User: The target is a DUF4160 domain-containing protein from Desulfovibrionaceae: MLVSGEKLISPTIHRINKIKISLNANDHNSPHIHVVSPDFIVLINIRTCEVFKGQARAAQLNDVLSWVKENQEWLLEEWEKRGK

The starting antibody Fv, with heavy (HC) and light (LC) chains each numbered sequentially, is: VH: QVQLQQSGAEVMKPGASVKISCKGTGYNSTGHFFEWVKQRPGHGLERIGEIFLLDRGPNYNEKFRGKATFTADKSSKTAYMQLSSLTSEDSAVYYCARSTEDDTYMDYWGQGTSVTVSS VL: DVLMTQTPLSLPVSLGDQASISCRSSQSLSNSLVRSSVEWYLQKPGQSPKLLIYKISNRASGVPDRFSGSGSGTDFTLKISRVEAEDLGVYYCFQRALESATFGGGTKLEIK

Here is the predicted structure of the unmutated complex.
């Protein structure tokens, strides 16, 4: 990515259709991911695999929650690497 | 100290659009939502929706989808709500509030912006 | 959508009385996908709303201990053990579940 990184952003680590999943390791103590689509945003705790913030219909999240559960260990490793 | 400063009162004609702003000061974090709440005179509070400042992802109450549009500017910590196709039903005080990643509650509120749609 | 029904709509009290405000959700707020939360807000005349209670029973900073919140499932209660003049205003419950975030209709606490 040669384009100016002047802005934002949590880099996308995975996509499911129009849903973007990004990992934003900041000063926040709870490992979490951002799940963003044109219609909604939710934040999911990686350790519990539960939505803790945002709003969505449960049916919109089935594939995401399955993916998080299947990749939980990798997500926790990525959180630790990037949060250092 | 945390403050949310909203733009001033607006008097608008039916059919027009209005854009109101909410600026956060006194804190450094961008990991939070701006929440928007409507209160018509003599009525209760009604949640319009939210936008996450960092990602700019919006959540709308379905009643307000198409009526309200949220945008945000991370660098100035300012959120905007545009109301389109104004009618007398849109005459209200509009509040913004902050809710953080770790907590669900709205800990700080703006002073409110009065919108009056006159016929 | 989750409907929050507050009762009573108006609650006249004498200073020093105990006041109790009820909020009932149309669906259970024990959803395992989202940590459901019930909050209480006070809007004093001419002011913005102010947080009183979060996560059902936790008082926000600076809120006197005469305020208490309780409840589970569909039934939630805010109690004021001794009403003072500065407690007057409109109280709103608020729920945030996965698919919905809504205020109750409000309860006006007023001196009789």
């Amino acid at each position: 990515m040669l384009v100016s990184g002047e802005k934002l952003i949590s880099p996308t680590i995975h996509r499911i259709n129009k849903i973007k999943i990004s990992l934003n390791a900041n000063d926040h103590n709870s490992p979490h991911i951002h799940v963003v689509s044109p219609d909604f945003i939710v934040l999911i705790n990686i350790r519990t695999c539960e939505v803790f913030k945002g709003q969505a219909r449960a049916a919109q999240l089935n594939d995401v929650l399955s993916w998080v559960k299947e990749n939980q260990e990798w997500l926790l490793e990525e959180w630790e690497k990037r949060g250092k | 100290q945390v403050q949310l400063q909203q733009s001033g009162a607006e008097v608008m004609k039916p059919g027009a659009s209005v854009k109101i702003s909410c600026k956060g000061t006194g804190y450094n974090s961008t990991g939070h939502f701006f929440e928007w709440v409507k209160q018509r005179p003599g009525h209760g509070l009604e949640r319009i929706g939210e936008i996450f400042l960092l990602d700019r992802g919006p959540n709308y109450n379905e009643k307000f989808r198409g009526k309200a549009t949220f945008t945000a500017d991370k660098s100035s910590k300012t959120a905007y709500m545009q109301l389109s196709s104004l009618t007398s039903e849109d005459s209200a005080v509009y509040y913004c509030a902050r809710s953080t990643e770790d907590d669900t509650y709205m800990d700080y509120w703006g002073q409110g912006t009065s919108v009056t749609v006159s016929s | 959508d989750v409907l929050m029904t507050q009762t009573p709509l108006s609650l006249p009290v004498s200073l020093g009385d105990q006041a109790s405000i009820s909020c009932r959700s149309s669906q259970s707020l024990s959803n395992s996908l989202v940590r459901s939360s019930v909050e209480w807000y006070l809007q004093k005349p001419g002011q913005s709303p102010k947080l009183l209670i979060y996560k059902i029973s936790n008082r926000a900073s600076g809120v006197p201990d005469r305020f208490s919140g309780s409840g589970s499932g569909t039934d939630f209660t805010l109690k004021i053990s001794r009403v003072e003049a500065e407690d007057l205003g409109v109280y709103y419950c608020f729920q945030r579940a996965l698919e919905s975030a809504t205020f109750g209709g409000g309860t006006k606490l007023e001196i009789k």

Model: All structures here, and all verdicts on whether binding rises, falls or holds, are computed rather than measured.

User: What happens with HC Arg56Gly, Pro58Thr and Asp103Tyr plus LC Glu99Phe?

Model: Computed binding goes down sharply. Originally, HC Asp103 in CDR-H3 hydrogen-bonds through its backbone to target Lys53, while LC Glu99 in CDR-L3 engages target Arg57 and Ala58. The two CDR-H2 residues make little contact. The mutant has no reliable pose, and no single mutation can be blamed.

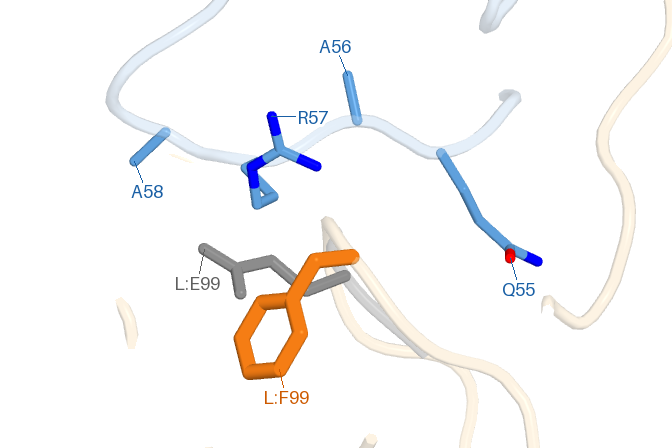
LC Glu99Phe near target Gln55 to Ala58, with the old side chain gray, the new one orange and the target blue. Here and below, any dashes link polar atoms that lie close in one sampled model; some don't hold up in repeat predictions, and the text doesn't count them.

User: What about HC Glu50Thr with Thr104Tyr?

Model: The predicted effect is strongly negative. HC Glu50 in CDR-H2 and Thr104 in CDR-H3 only graze the target's Phe52 to Gln55 stretch, and the mutant's placement is uncertain. Lost charge or added bulk near target Lys53 could be responsible.

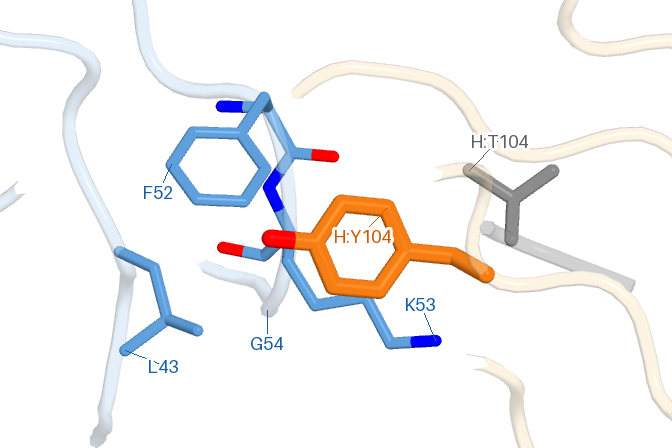
HC Thr104Tyr, overlaid on the earlier pose, near target Leu43, Phe52, Lys53 and Gly54.

User: And HC Phe52Tyr and Thr104Val with LC Leu33Asn and Glu99Gly?

Model: Predicted binding is greatly reduced, so the start remains the working design. HC Phe52 rests against target His34 and Ile41, whereas HC Thr104 and LC Leu33 in CDR-L1 are peripheral. Glycine removes the LC Glu99 side chain beside target Arg57, but without a dependable pose the cause stays open.

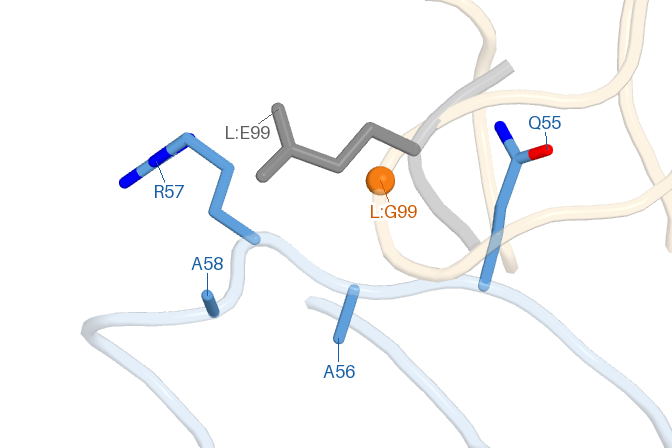
LC Glu99Gly near target Gln55, Ala56, Arg57 and Ala58.

User: What does HC Gly57Ala do?

Model: Computed binding goes up. This CDR-H2 glycine scarcely reaches target Val36 and Ile41, but alanine packs against both, suggesting that its methyl group fills a small hydrophobic gap. HC Phe33 also gains contact with target Gly54, and HC Phe52 with target Leu43. This mutant becomes the working design.

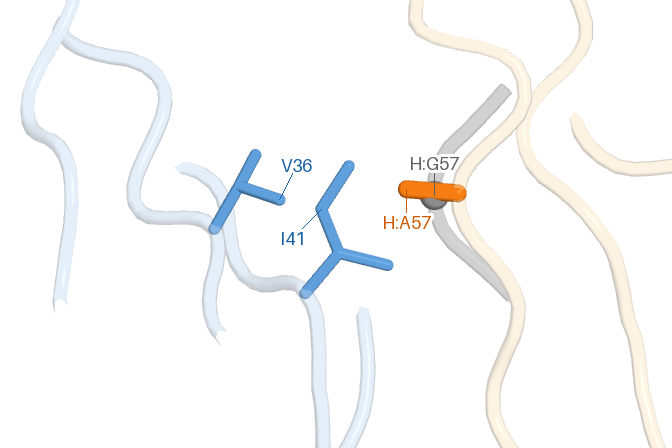
HC Gly57Ala beside target Val36 and Ile41.

User: How about HC Pro58Thr with LC Arg35Val?

Model: Predicted binding is improved, and both mutations are kept. In CDR-L1, Arg35 had no stable contact. Valine packs against target Glu50 and Phe52 and forms a backbone-to-backbone hydrogen bond with target Val51, fitting its preference for extended strands. HC position 58 stays peripheral.

Target Lys53 gains salt bridges with HC Glu35 and Glu50, plus a hydrogen bond to the HC Thr104 backbone. The recent HC Phe33 and Phe52 gains disappear, as does a bond from HC Asp55 to target His34. Valine looks the likelier contributor, though it is not isolated.

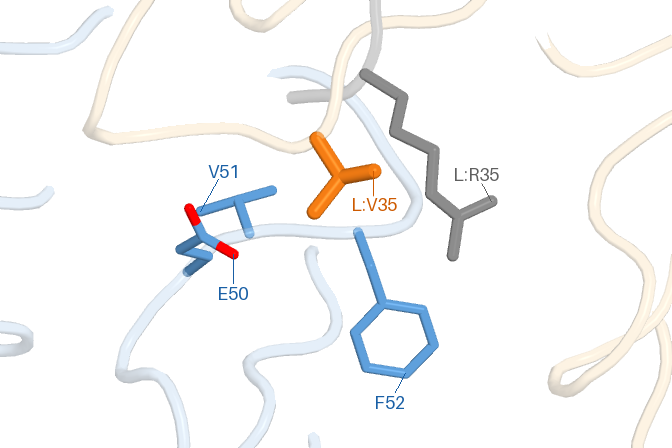
LC Arg35Val beside target Glu50, Val51 and Phe52.

User: What follows from HC Leu54Ile with LC Leu33Trp?

Model: Computed binding falls steeply. In the working design, HC Leu54 in CDR-H2 leans on target Ile9, and LC Leu33 pairs its backbone with target Val51. Different branching or the bulky indole might disturb these contacts, but no trustworthy pose emerges to show which.

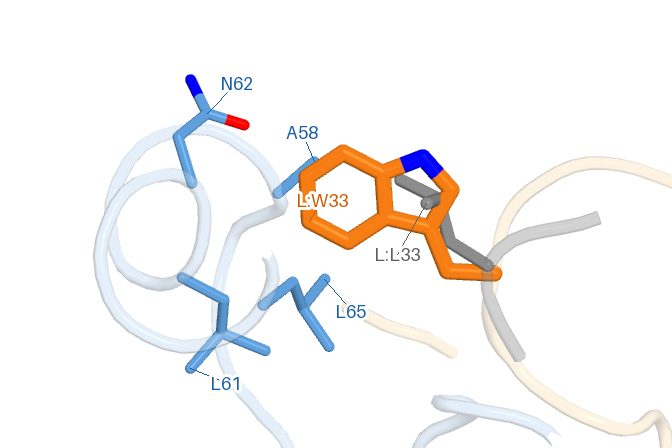
LC Leu33Trp near target Ala58, Leu61, Asn62 and Leu65.

User: And HC Asp102Glu?

Model: Predicted binding is essentially unchanged. Either acid at this CDR-H3 position lies against target Asn29, so the extra length seems to matter little. HC Asn59 adds packing with target Ile41, but the working design keeps aspartate.

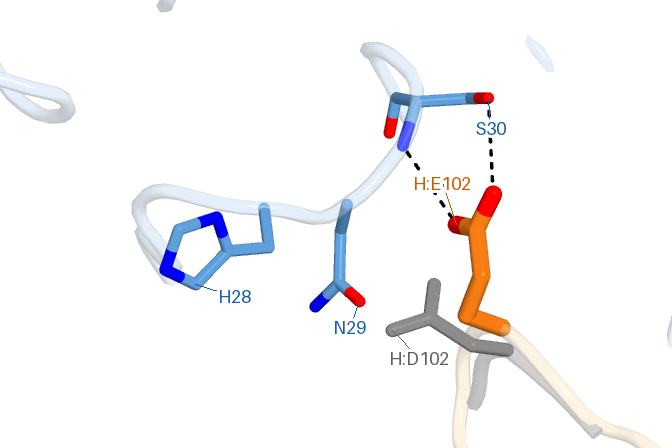
HC Asp102Glu near target His28, Asn29 and Ser30.

User: What does LC Glu99Phe do alone?

Model: The predicted effect is large and negative. Glutamate packs against target Arg57 and hydrogen-bonds to the target's Ala58 backbone. Phenylalanine loses both contacts and merely brushes target Gln55 and Ala56. This spot appears to favor a polar acceptor, with negative charge perhaps suiting the nearby arginine.

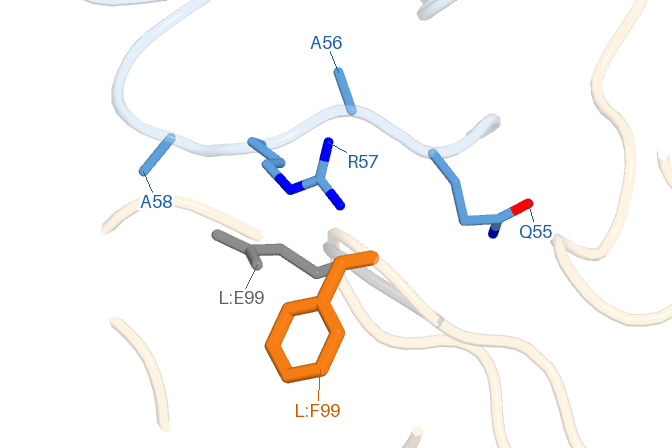
LC Glu99Phe beside target Gln55, Ala56, Arg57 and Ala58.

User: What about HC Ser29Gln with LC Ala97Leu?

Model: Computed binding goes down. HC position 29 in CDR-H1 has no lasting contact either way. In CDR-L3, Ala97 hydrogen-bonds through its backbone to target Gln55, and leucine loses that bond, possibly by shifting the loop. LC Val34 also leaves target Val51. New packing of HC Asn59 on target Gln55 and LC Leu98 on target Leu61 apparently does not compensate.

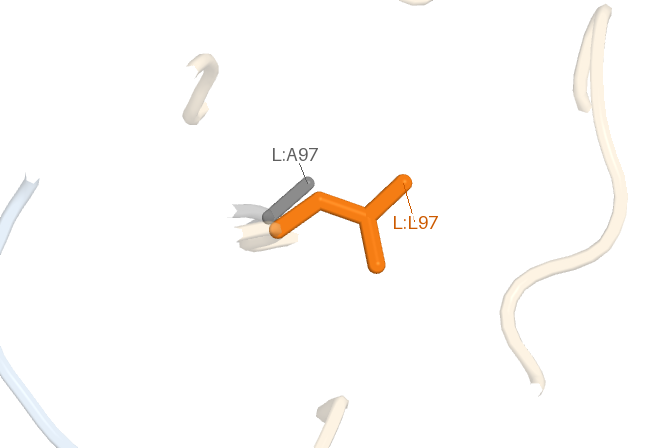
LC Ala97Leu, with no target residue near enough to draw.

User: And HC Thr30Trp with Thr104Ile?

Model: Predicted binding is much reduced. HC Thr30 in CDR-H1 just skims target Lys7, while HC Thr104 both packs against and hydrogen-bonds to target Lys53. Both replacements are larger and more hydrophobic, but the mutant cannot be placed reliably, leaving the loss unexplained.

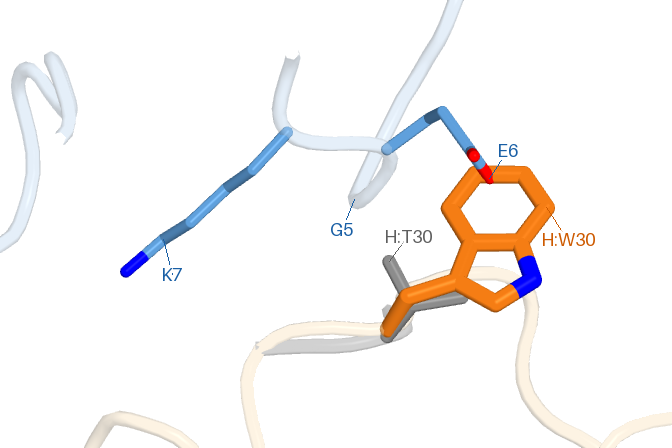
HC Thr30Trp, overlaid on the earlier pose, near target Gly5, Glu6 and Lys7.

User: What happens with HC Phe52Tyr, Thr58Asn and Asp102His plus LC Val34Tyr?

Model: The predicted effect is positive, and all four join the working design. LC Tyr34 in CDR-L1 keeps valine's packing on target Val51 and adds hydrogen bonds to target Gln55 and the target's Gly54 backbone. A ring bearing a hydroxyl plausibly suits this partly hydrophobic, partly polar surface.

HC His102 adds a hydrogen bond to target Asn29. HC Tyr52 retains packing on target His34 and Ile41, HC Asn58 remains peripheral, and HC Asn59 gains contact with target Phe40. The credit belongs to the set.

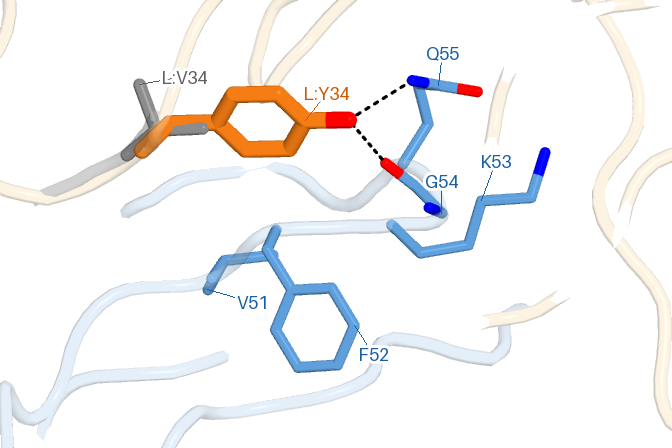
LC Val34Tyr beside target Val51 to Gln55.

User: And HC His102Glu?

Model: Computed binding holds about level, and histidine stays. Glutamate still packs against target Asn29 but loses the hydrogen bond, while LC Leu33 gains contact with target Leu65. That bond seems dispensable, so histidine probably does not explain the preceding gain.

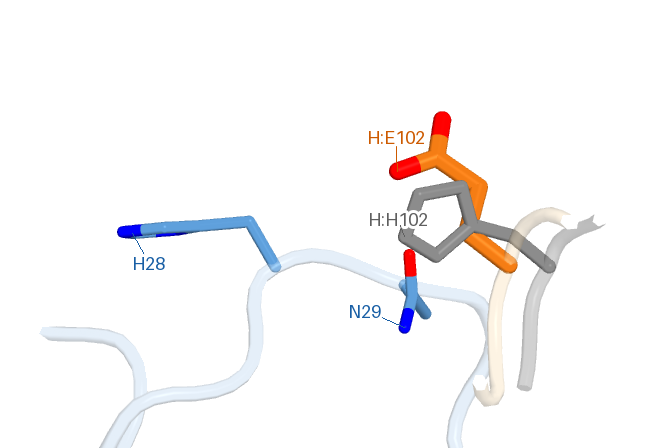
HC His102Glu near target His28 and Asn29.

User: What does HC Ser99Pro do?

Model: Computed binding drops heavily. Serine at the base of CDR-H3 hydrogen-bonds to target Lys53, and the mutant has no convincing pose. Proline lacks the hydroxyl and constrains the backbone, so it may both remove the bond and distort the loop.

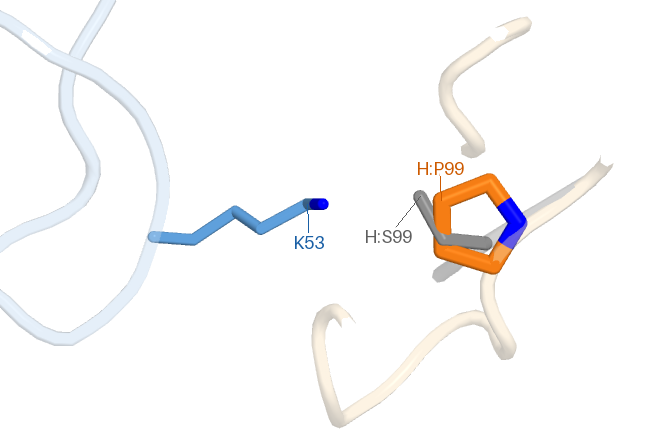
HC Ser99Pro, overlaid on the earlier pose, beside target Lys53.

User: How about HC Asn59Arg with Thr104Ile?

Model: The predicted effect is strongly negative. In CDR-H2, arginine keeps asparagine's packing on target Phe40 and Gln55, but loses its hydrogen bond to the target's Ile41 backbone and brings positive charge near target Arg57. HC Ile104 retains the target Lys53 contacts and adds packing on target Phe52.

Elsewhere, HC Glu50 loses its salt bridge, HC Arg47 its bond to target Gln55, and HC Phe33 its contact with target Leu43. Arginine is the more obvious suspect, although every mutant replacing HC Thr104 also fares poorly.

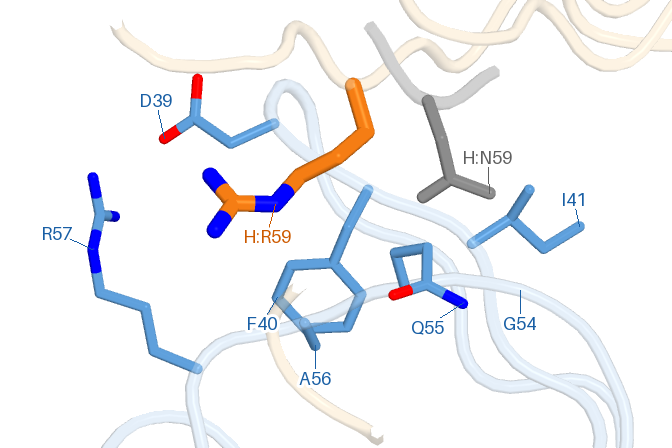
HC Asn59Arg near target Phe40, Ile41, Gln55 and Arg57.

User: And HC Glu50Lys and Ser99Ala with LC Leu33Thr and Ala101Gly?

Model: Predicted binding is sharply reduced. HC Glu50 and Ser99 both hold target Lys53, so lysine would turn attraction into repulsion while alanine removes a hydroxyl. LC Leu33 pairs with the target's Val51 backbone, and LC Ala101 in CDR-L3 hardly meets target Gln55. With no credible pose, disruption around target Lys53 is only an inference.

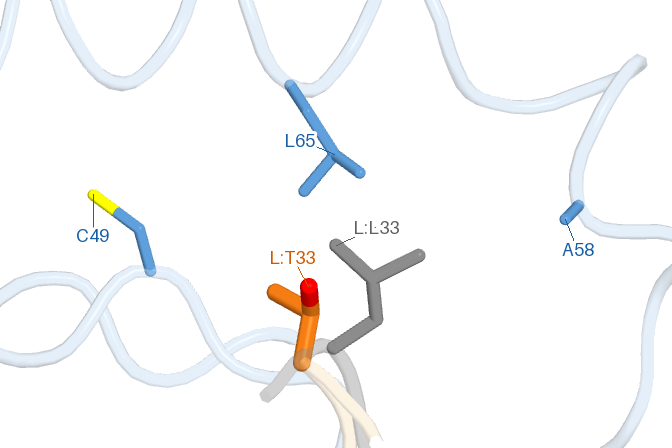
LC Leu33Thr, overlaid on the earlier pose, near target Cys49, Ala58 and Leu65.

User: Which design is best overall?

Model: The working design carrying HC Phe52Tyr, Gly57Ala, Pro58Asn and Asp102His with LC Val34Tyr and Arg35Val. Its predicted binding is greatly improved over the start, and its modelled interface is confident.

Its sequence is: VH: QVQLQQSGAEVMKPGASVKISCKGTGYNSTGHFFEWVKQRPGHGLERIGEIYLLDRANNYNEKFRGKATFTADKSSKTAYMQLSSLTSEDSAVYYCARSTEHDTYMDYWGQGTSVTVSS VL: DVLMTQTPLSLPVSLGDQASISCRSSQSLSNSLYVSSVEWYLQKPGQSPKLLIYKISNRASGVPDRFSGSGSGTDFTLKISRVEAEDLGVYYCFQRALESATFGGGTKLEIK

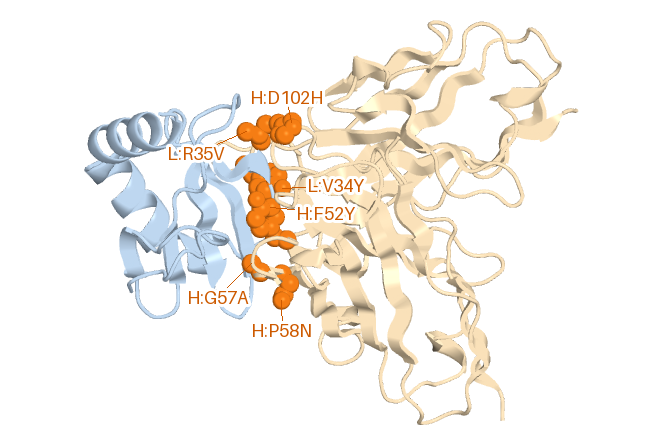
The final complex, with the target pale blue, the binder pale orange and side chains that differ from the start as orange spheres.

User: What does this target want from a binder?

Model: The predictions favor surrounding target Lys53 with acids at HC 35 and 50, serine at HC 99 and the backbone of HC Thr104. Around target Ile41, they favor aromatics at HC 33 and 52, alanine at HC 57 and asparagine at HC 59.

Along target Val51 to Ala58, they favor backbone pairing from LC Leu33, Val35 and Leu98, tyrosine at LC 34, a small residue at LC 97 and glutamate at LC 99. HC 102 tolerates aspartate, glutamate or histidine.

They disfavor proline at HC 99 and phenylalanine at LC 99. Less certainly, since these mutations come only in combinations, they argue against added positive charge near target Lys53 or Arg57 and against replacing HC Thr104 or LC Leu33.